# Designing a minibinder for a DUF721 domain-containing protein

The target is a DUF721 domain-containing protein from a candidate division Zixibacteria bacterium.

Target sequence: MAREPEKIGGLIAGYLDKLGFSSRLGKQEAVLHWSEIVGPRIAQETQAVRIDGDTLVVKVTQAAWRQQLSFLKGELLAKLDSKLEKGCIKDIRFI

Starting binder sequence: MSEEERRRRIRRLARRYLRELIREIRRLRRRGEEDEEGIAEALLRRVKSPQEFLRENGIDPEDEEEVLNEFLRALLELAEDYEDVPVEEAELQ

The two are predicted to dock like this:
Amino acid sequence: MAREPEKIGGLIAGYLDKLGFSSRLGKQEAVLHWSEIVGPRIAQETQAVRIDGDTLVVKVTQAAWRQQLSFLKGELLAKLDSKLEKGCIKDIRFI
Amino acid sequence: MSEEERRRRIRRLARRYLRELIREIRRLRRRGEEDEEGIAEALLRRVKSPQEFLRENGIDPEDEEEVLNEFLRALLELAEDYEDVPVEEAELQ
């Protein structure tokens, strides 16, 4: 099997993991990739802004969406679990 | 300082830190350092931690817990440009 050349991204990730940032970095992936995880319709009306403990804080552009998103919270958490480490994010707070 | 100004400053610091990481990785490879694990170990000894770097630049992550998160998030985002770049082809910016 041919070996692939080592990549900068992988080396950086390995370094950060050795520093003990694995859990913290996993949670930050939710913020960075929120739009990809939830899809364009939801992403258009929301912005993931930070992690607060185990809770993802999401800003909602229109108040009308807040009720709909609260109804969808379980589905959104399932999408996060499927794209990230399972159980990494335990709740979503819409602000 | 506004939240936007702080975010921009943290992103600039993350870019500087990333440049240093890439520079050290290339130095280690030129010296014959072997695998991904060995390079990560060497970086722990040769590069300031994110906390030390931030503190040195006037931002104490112990006083502002979210600062470290923002820094690491910016670093990850910037490093995506290098996700598939071999060490030998990386260019400092």
């Amino acid at each position: 099997m041919a070996r692939e050349p080592e990549k900068i991204g992988g080396l950086i990730a390995g370094y950060l993991d050795k520093l003990g940032f694995s859990s913290r970095l996993g949670k930050q992936e939710a913020v960075l990739h929120w739009s990809e995880i939830v899809g364009p319709r939801i992403a258009q009306e929301t912005q993931a802004v930070r992690i607060d403990g185990d809770t993802l804080v999401v800003k909602v552009t229109q108040a009308a969406w807040r009720q709909q998103l609260s109804f969808l919270k379980g589905e959104l958490l399932a999408k996060l679990d499927s794209k990230l480490e399972k159980g990494c994010i335990k709740d979503i707070r819409f602000i | 300082m506004s939240e936007e100004e702080r975010r921009r400053r943290i992103r600039r610091l993350a870019r500087r830190y990333l440049r240093e990481l890439i520079r050290e990785i290339r130095r280690l490879r030129r010296r014959g350092e072997e695998d991904e694990e060995g390079i990560a170990e060497a970086l722990l000894r040769r590069v300031k931690s994110p906390q030390e770097f931030l503190r040195e630049n006037g931002i104490d992550p112990e006083d502002e817990e979210e600062v470290l998160n923002e820094f690491l998030r910016a670093l990850l985002e910037l490093a995506e440009d290098y996700e598939d770049v071999p060490v030998e082809e990386a260019e400092l910016q």

Every outcome here comes from scoring the interface of a predicted structure; nothing is measured.

1. What happens when the starting binder has phenylalanine in place of Glu34 and arginine in place of Leu72? The modelled interface deteriorates. Leu72, on binder helix 4, rests against target Phe21, Arg24 and Leu25. Arginine loses the Arg24 contact, plausibly because like charges repel; the binder also shifts, and its Asn69 no longer hydrogen-bonds to that residue. Loop position 34 has little contact either way. The starting binder remains the working design.

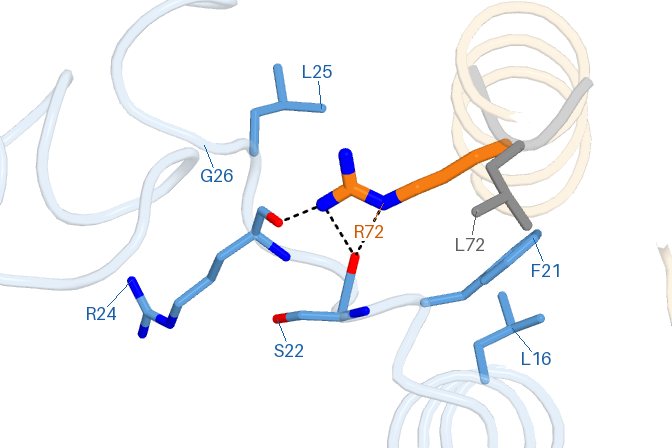
Arginine (orange) in place of binder Leu72 (gray), with target residues including Phe21, Arg24 and Leu25 in blue. The close-ups each come from a single predicted structure, whose polar contacts are dashed; some don't hold up in repeat predictions, and the text doesn't count them.

2. How does the binder fare with aspartate in place of Glu65 and histidine in place of Glu83? Computed binding goes up, and both helix 4 mutations are kept. Glu65 only grazes target Arg24, whereas the shorter aspartate forms a salt bridge with it. This charge pairing is the likelier cause, since binder position 83 stays at the fringe of target Lys7 and Gly9.

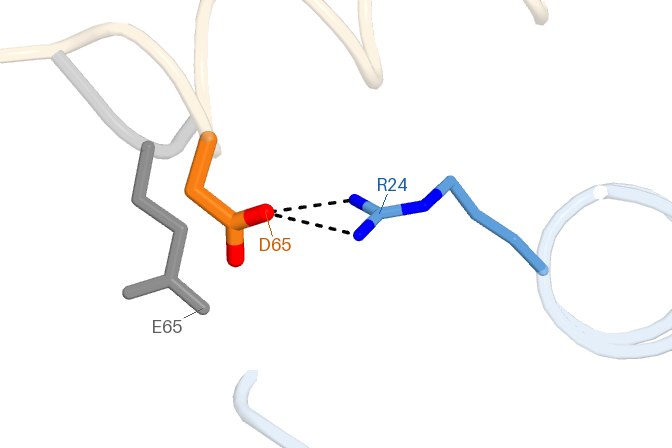
Aspartate in place of binder Glu65, with target Arg24.

3. What follows from arginine in place of Glu66, isoleucine in place of Leu68, aspartate in place of Asn69 and glutamine in place of Ala79? This helix 4 variant is superior by the score and becomes the working design. Asp69 turns a hydrogen bond to target Arg24 into a salt bridge, which may outweigh some lost packing. Ile68 keeps target Phe21 but leaves Arg24, Arg66 gives up target Arg50, and Gln79 brushes target Gly9 and Ile12.

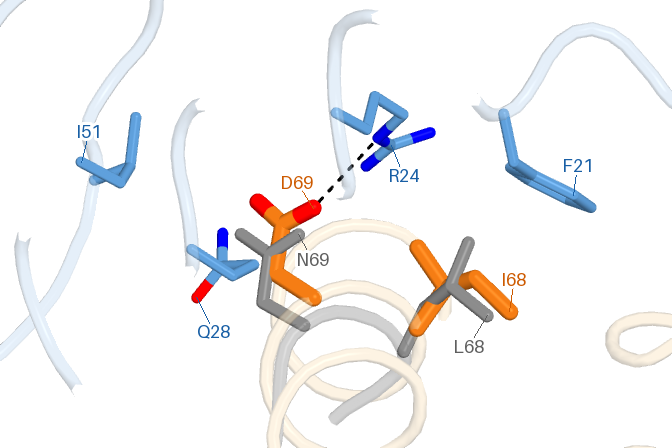
Aspartate in place of binder Asn69 and isoleucine in place of Leu68, with target Phe21, Arg24 and Gln28.

4. What is the effect of phenylalanine in place of Leu21 and methionine in place of Leu43? The modelled interaction gets weaker, so the leucines stay. These positions, on binder helices 1 and 2, touch target Tyr15 before and after, and the new ring also reaches target Leu11 and Ile12. Binder Ile25 loses target Ile8, so the extra bulk may disturb neighbouring packing.

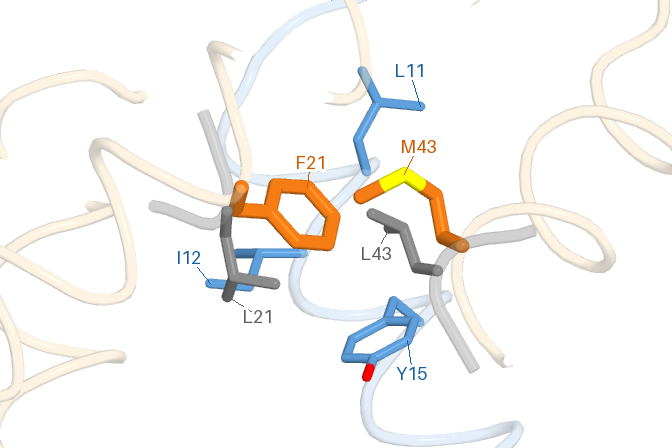
Phenylalanine in place of binder Leu21 and methionine in place of Leu43, with target Leu11, Ile12 and Tyr15.

5. What about glutamate in place of Asp65, glutamate in place of Arg66, asparagine in place of Asp69 and lysine in place of Gln79? Computed binding goes down, and the variant is dropped. Glu65 retains a salt bridge to target Arg24, but neutral Asn69 offers only a hydrogen bond. That lost charge may matter more than the new contacts of Glu66 with target Arg50 and Lys79 with target Ile12.

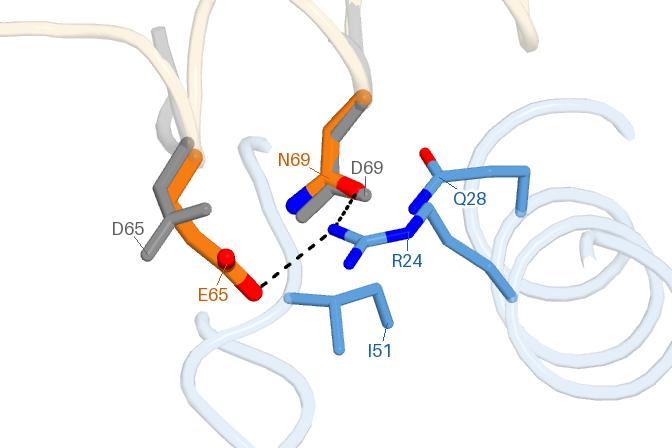
Asparagine in place of binder Asp69 and glutamate in place of Asp65, with target Arg24 and Gln28.

6. How do tryptophan in place of Tyr17 and leucine in place of Asp69 affect the design? The modelled interface deteriorates sharply, and neither is kept. Leucine cannot form a salt bridge with target Arg24 and lies against target Val31 and Leu32 instead. On helix 1, Trp17 loses the hydrogen bond to target Tyr15, while binder Arg73 loses its own to target Gln28. The missing acid is again a likely contributor.

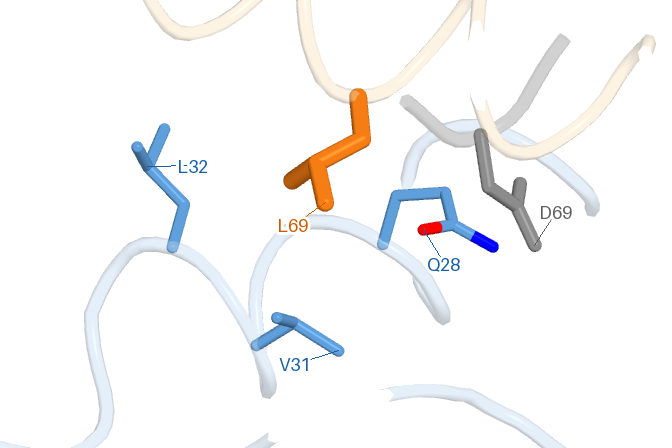
Leucine in place of binder Asp69, with target Gln28, Val31 and Leu32 and the old binder overlaid on the new pose.

7. What comes of lysine in place of Leu43 and glycine in place of Asp65? The variant is less likely to bind, by the model, and is set aside. Lys43 abandons the leucine's packing against target Tyr15, which also loses its hydrogen bond from binder Tyr17. Gly65 preserves a backbone hydrogen bond to target Arg24 but has no side chain for the salt bridge. Either mutation could be responsible.

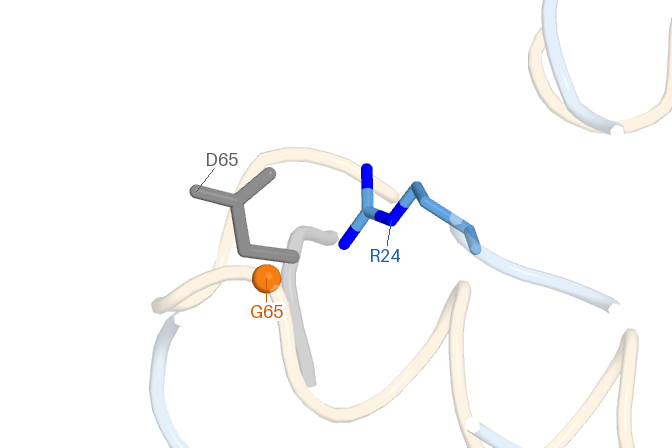
Glycine in place of binder Asp65, with target Arg24.

8. Where do threonine in place of Glu36 and phenylalanine in place of Gln79 leave the binder? Computed binding is about the same, and the working design stands. On helix 2, Thr36 replaces a like-charge encounter with target Glu6 by a hydrogen bond, still touching target Leu11. Phe79 settles against target Gly9 and Ile12, which glutamine only skims. Both look helpful, so the contacts do not explain the result.

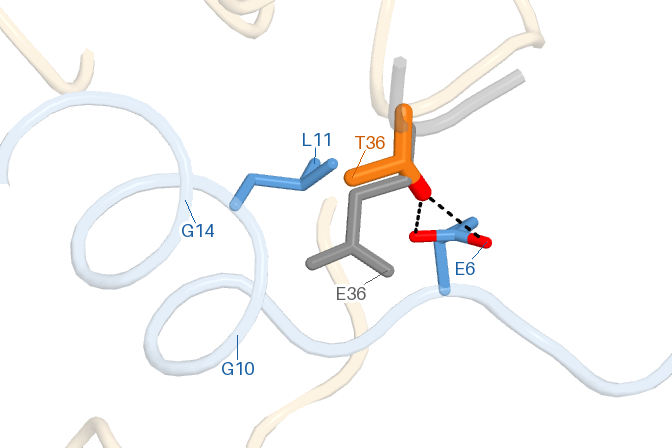
Threonine in place of binder Glu36, with target Glu6 and Leu11.

9. What happens with serine in place of Asp35 and tyrosine in place of Arg73? The modelled interaction gets stronger, and both mutations carry forward. On helix 4, Tyr73 gives up a hydrogen bond to target Gln28 but extends the packing from target Gln28 and Val31 to Leu32. A broad ring probably suits this largely nonpolar patch. Loop position 35 makes no lasting contact in either form.

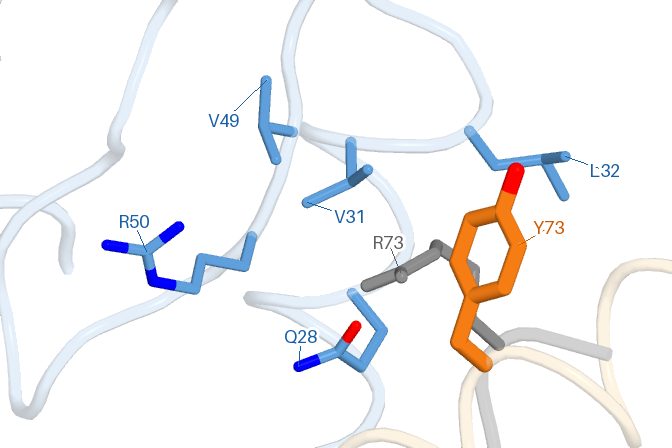
Tyrosine in place of binder Arg73, with target Gln28, Val31 and Leu32.

10. How does a variant with alanine in place of Glu36 and isoleucine in place of Ala40 compare? It is roughly equal by the score and is not adopted. Ile40, on helix 2, adds target Gly14 and Tyr15 to the existing Lys18 contact, while the small Ala36 nearly loses target Leu11. The effects may cancel, or both may be small.

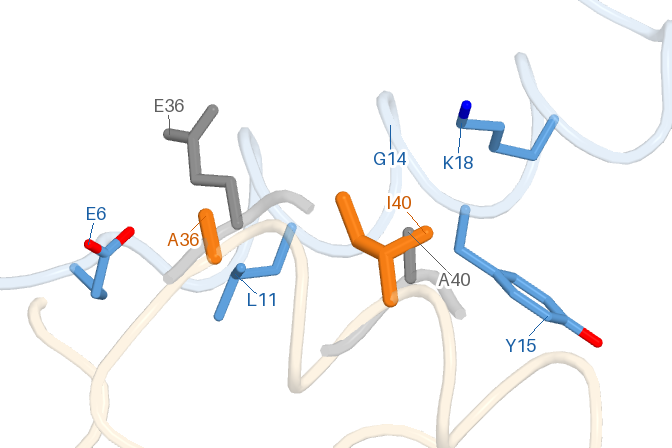
Isoleucine in place of binder Ala40 and alanine in place of Glu36, with target Leu11, Gly14, Tyr15 and Lys18.

11. What follows from valine in place of Leu21, phenylalanine in place of Leu43, serine in place of Asp65 and histidine in place of Tyr73? Computed binding goes down steeply, and all are discarded. Ser65 loses both the salt bridge and the backbone hydrogen bond to target Arg24. Binder Val21 and Tyr17 lose touch with target Tyr15. Phe43 and His73 keep their predecessors' partners, so the losses around target Arg24 and Tyr15 are the clearest suspects.

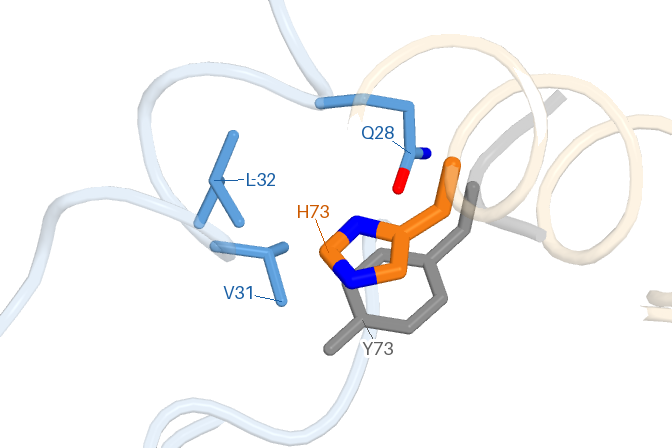
Histidine in place of binder Tyr73, with target Gln28, Val31 and Leu32.

12. What about asparagine in place of Tyr17, glutamine in place of Glu77, phenylalanine in place of Tyr82 and tyrosine in place of His83? The modelled interface holds about level, leaving the working design unchanged. On helix 4, Gln77 and Tyr83 preserve contacts with target Leu32 and Gly9 respectively, and Phe82 sits more firmly on target Ile8. Asn17 loses the hydrogen bond to target Tyr15, suggesting that this bond is dispensable or can be offset.

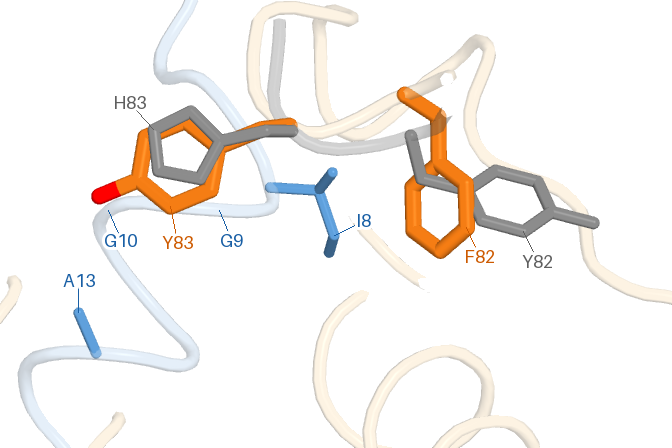
Tyrosine in place of binder His83 and phenylalanine in place of Tyr82, with target Ile8 and Gly9.

13. What is the effect of arginine in place of Ile22, asparagine in place of Arg29, glutamine in place of Arg66 and valine in place of Pro86? Computed binding hardly moves, and none is retained. On helix 1, Arg22 loosens the packing against target Ile8, and Asn29 loses the salt bridge to target Glu6. A new bridge from binder Arg26 to target Glu4 and added packing on target Ile12 may compensate. Gln66 grazes target Arg50, and loop residue Val86 keeps target Pro5.

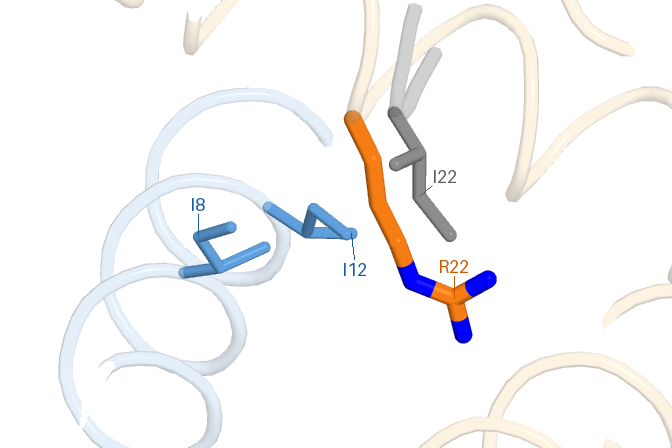
Arginine in place of binder Ile22, with target Ile8 and Ile12.

14. How does the binder fare with valine in place of Ile25, alanine in place of Glu37, phenylalanine in place of Glu80 and tyrosine in place of Ala90? It is inferior by the score, and the mutations are dropped. On helix 1, the shorter Val25 loses target Ile8 and scarcely reaches Leu11. On helix 2, Ala37 forfeits the salt bridge to target Lys18. These losses may outweigh Phe80's closer fit against target Leu32 and His33. Tyr90 keeps target Ile8.

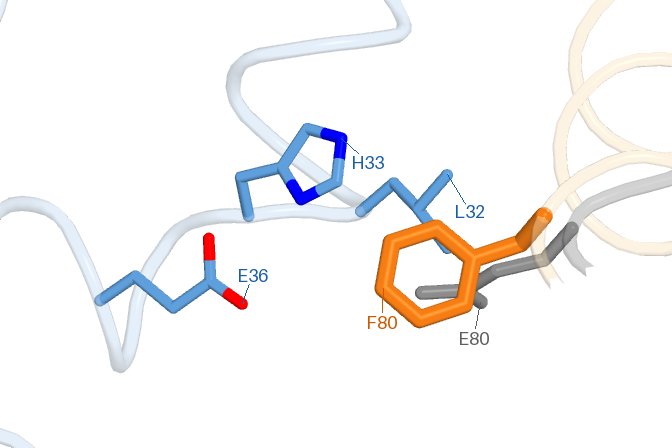
Phenylalanine in place of binder Glu80, with target Leu32 and His33.

15. What comes of methionine in place of Glu36 and glutamine in place of Tyr73? The modelled interaction gets much weaker, so the working design stays. Met36 still touches target Leu11, whereas Gln73 keeps target Gln28 and Val31 but misses Leu32. Since other variants at binder position 36 change little, exchanging the ring for a flexible polar side chain is the likelier cause.

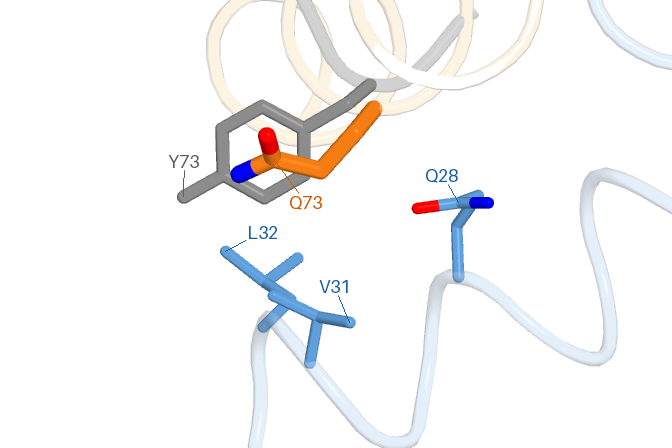
Glutamine in place of binder Tyr73, with target Gln28, Val31 and Leu32.

16. What happens with isoleucine in place of Ala40 and methionine in place of Leu44? The variant is about as likely to bind, by the model, and is not taken up. Ile40 again gains target Gly14 and Tyr15, but its helix 2 neighbour Met44 loses target Leu19. Binder Glu37 also loses its bridge to target Lys18, and His83 its backbone hydrogen bond with target Gly9. Gains and losses may balance.

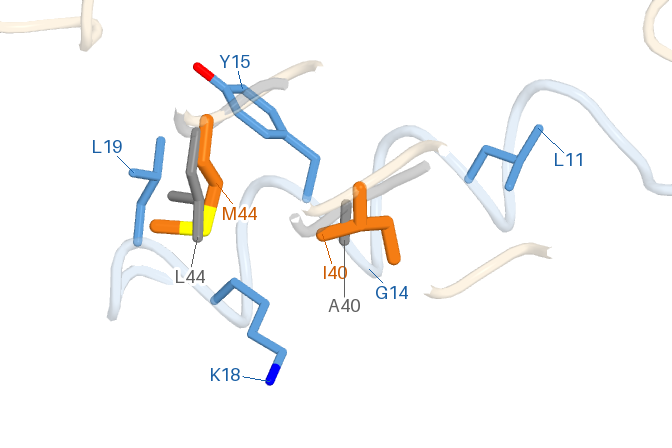
Methionine in place of binder Leu44 and isoleucine in place of Ala40, with target Gly14, Tyr15, Lys18 and Leu19.

The best design is variant 9, far superior to the start by the score and with a confidently predicted interface. It carries Ser35, Asp65, Arg66, Ile68, Asp69, Tyr73, Gln79 and His83.

Final binder sequence: MSEEERRRRIRRLARRYLRELIREIRRLRRRGEESEEGIAEALLRRVKSPQEFLRENGIDPEDEDRVIDEFLYALLELQEDYHDVPVEEAELQ

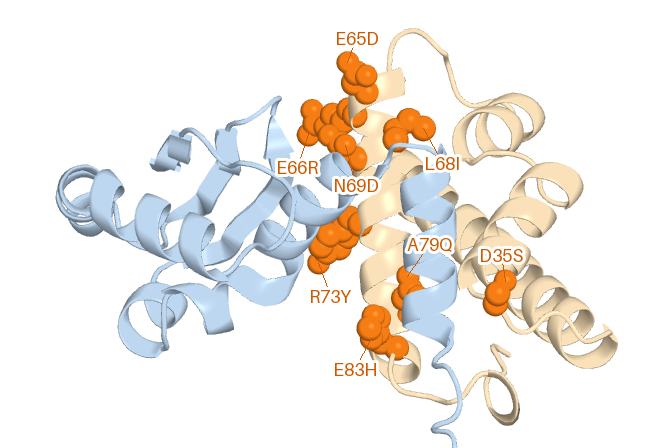
The final complex, with the target pale blue, the binder pale orange and side chains that differ from the start as orange spheres.

Every variant combines mutations, so the role of each position is an inference. The predictions most clearly favor acidic side chains at binder positions 65 and 69, both aspartate here, facing target Arg24, and tyrosine at 73 across target Gln28, Val31 and Leu32. They also favor aliphatic side chains that fit the target's nonpolar surface: Leu72 against target Phe21 and Leu25, Leu21 and Leu43 against target Tyr15, and Ile25 against target Ile8 and Leu11. Binder Val85 and Val87 add backbone hydrogen bonds to target Ile8 and Glu6, though neither is varied.

The predictions disfavor removing either acid, replacing Tyr73 with a smaller polar residue, putting a positive charge at binder position 43 or 72, and resizing the side chains at 21, 25 and 43. Variants with added bulk at binder position 40 or a ring at 79 make new contacts without raising computed binding.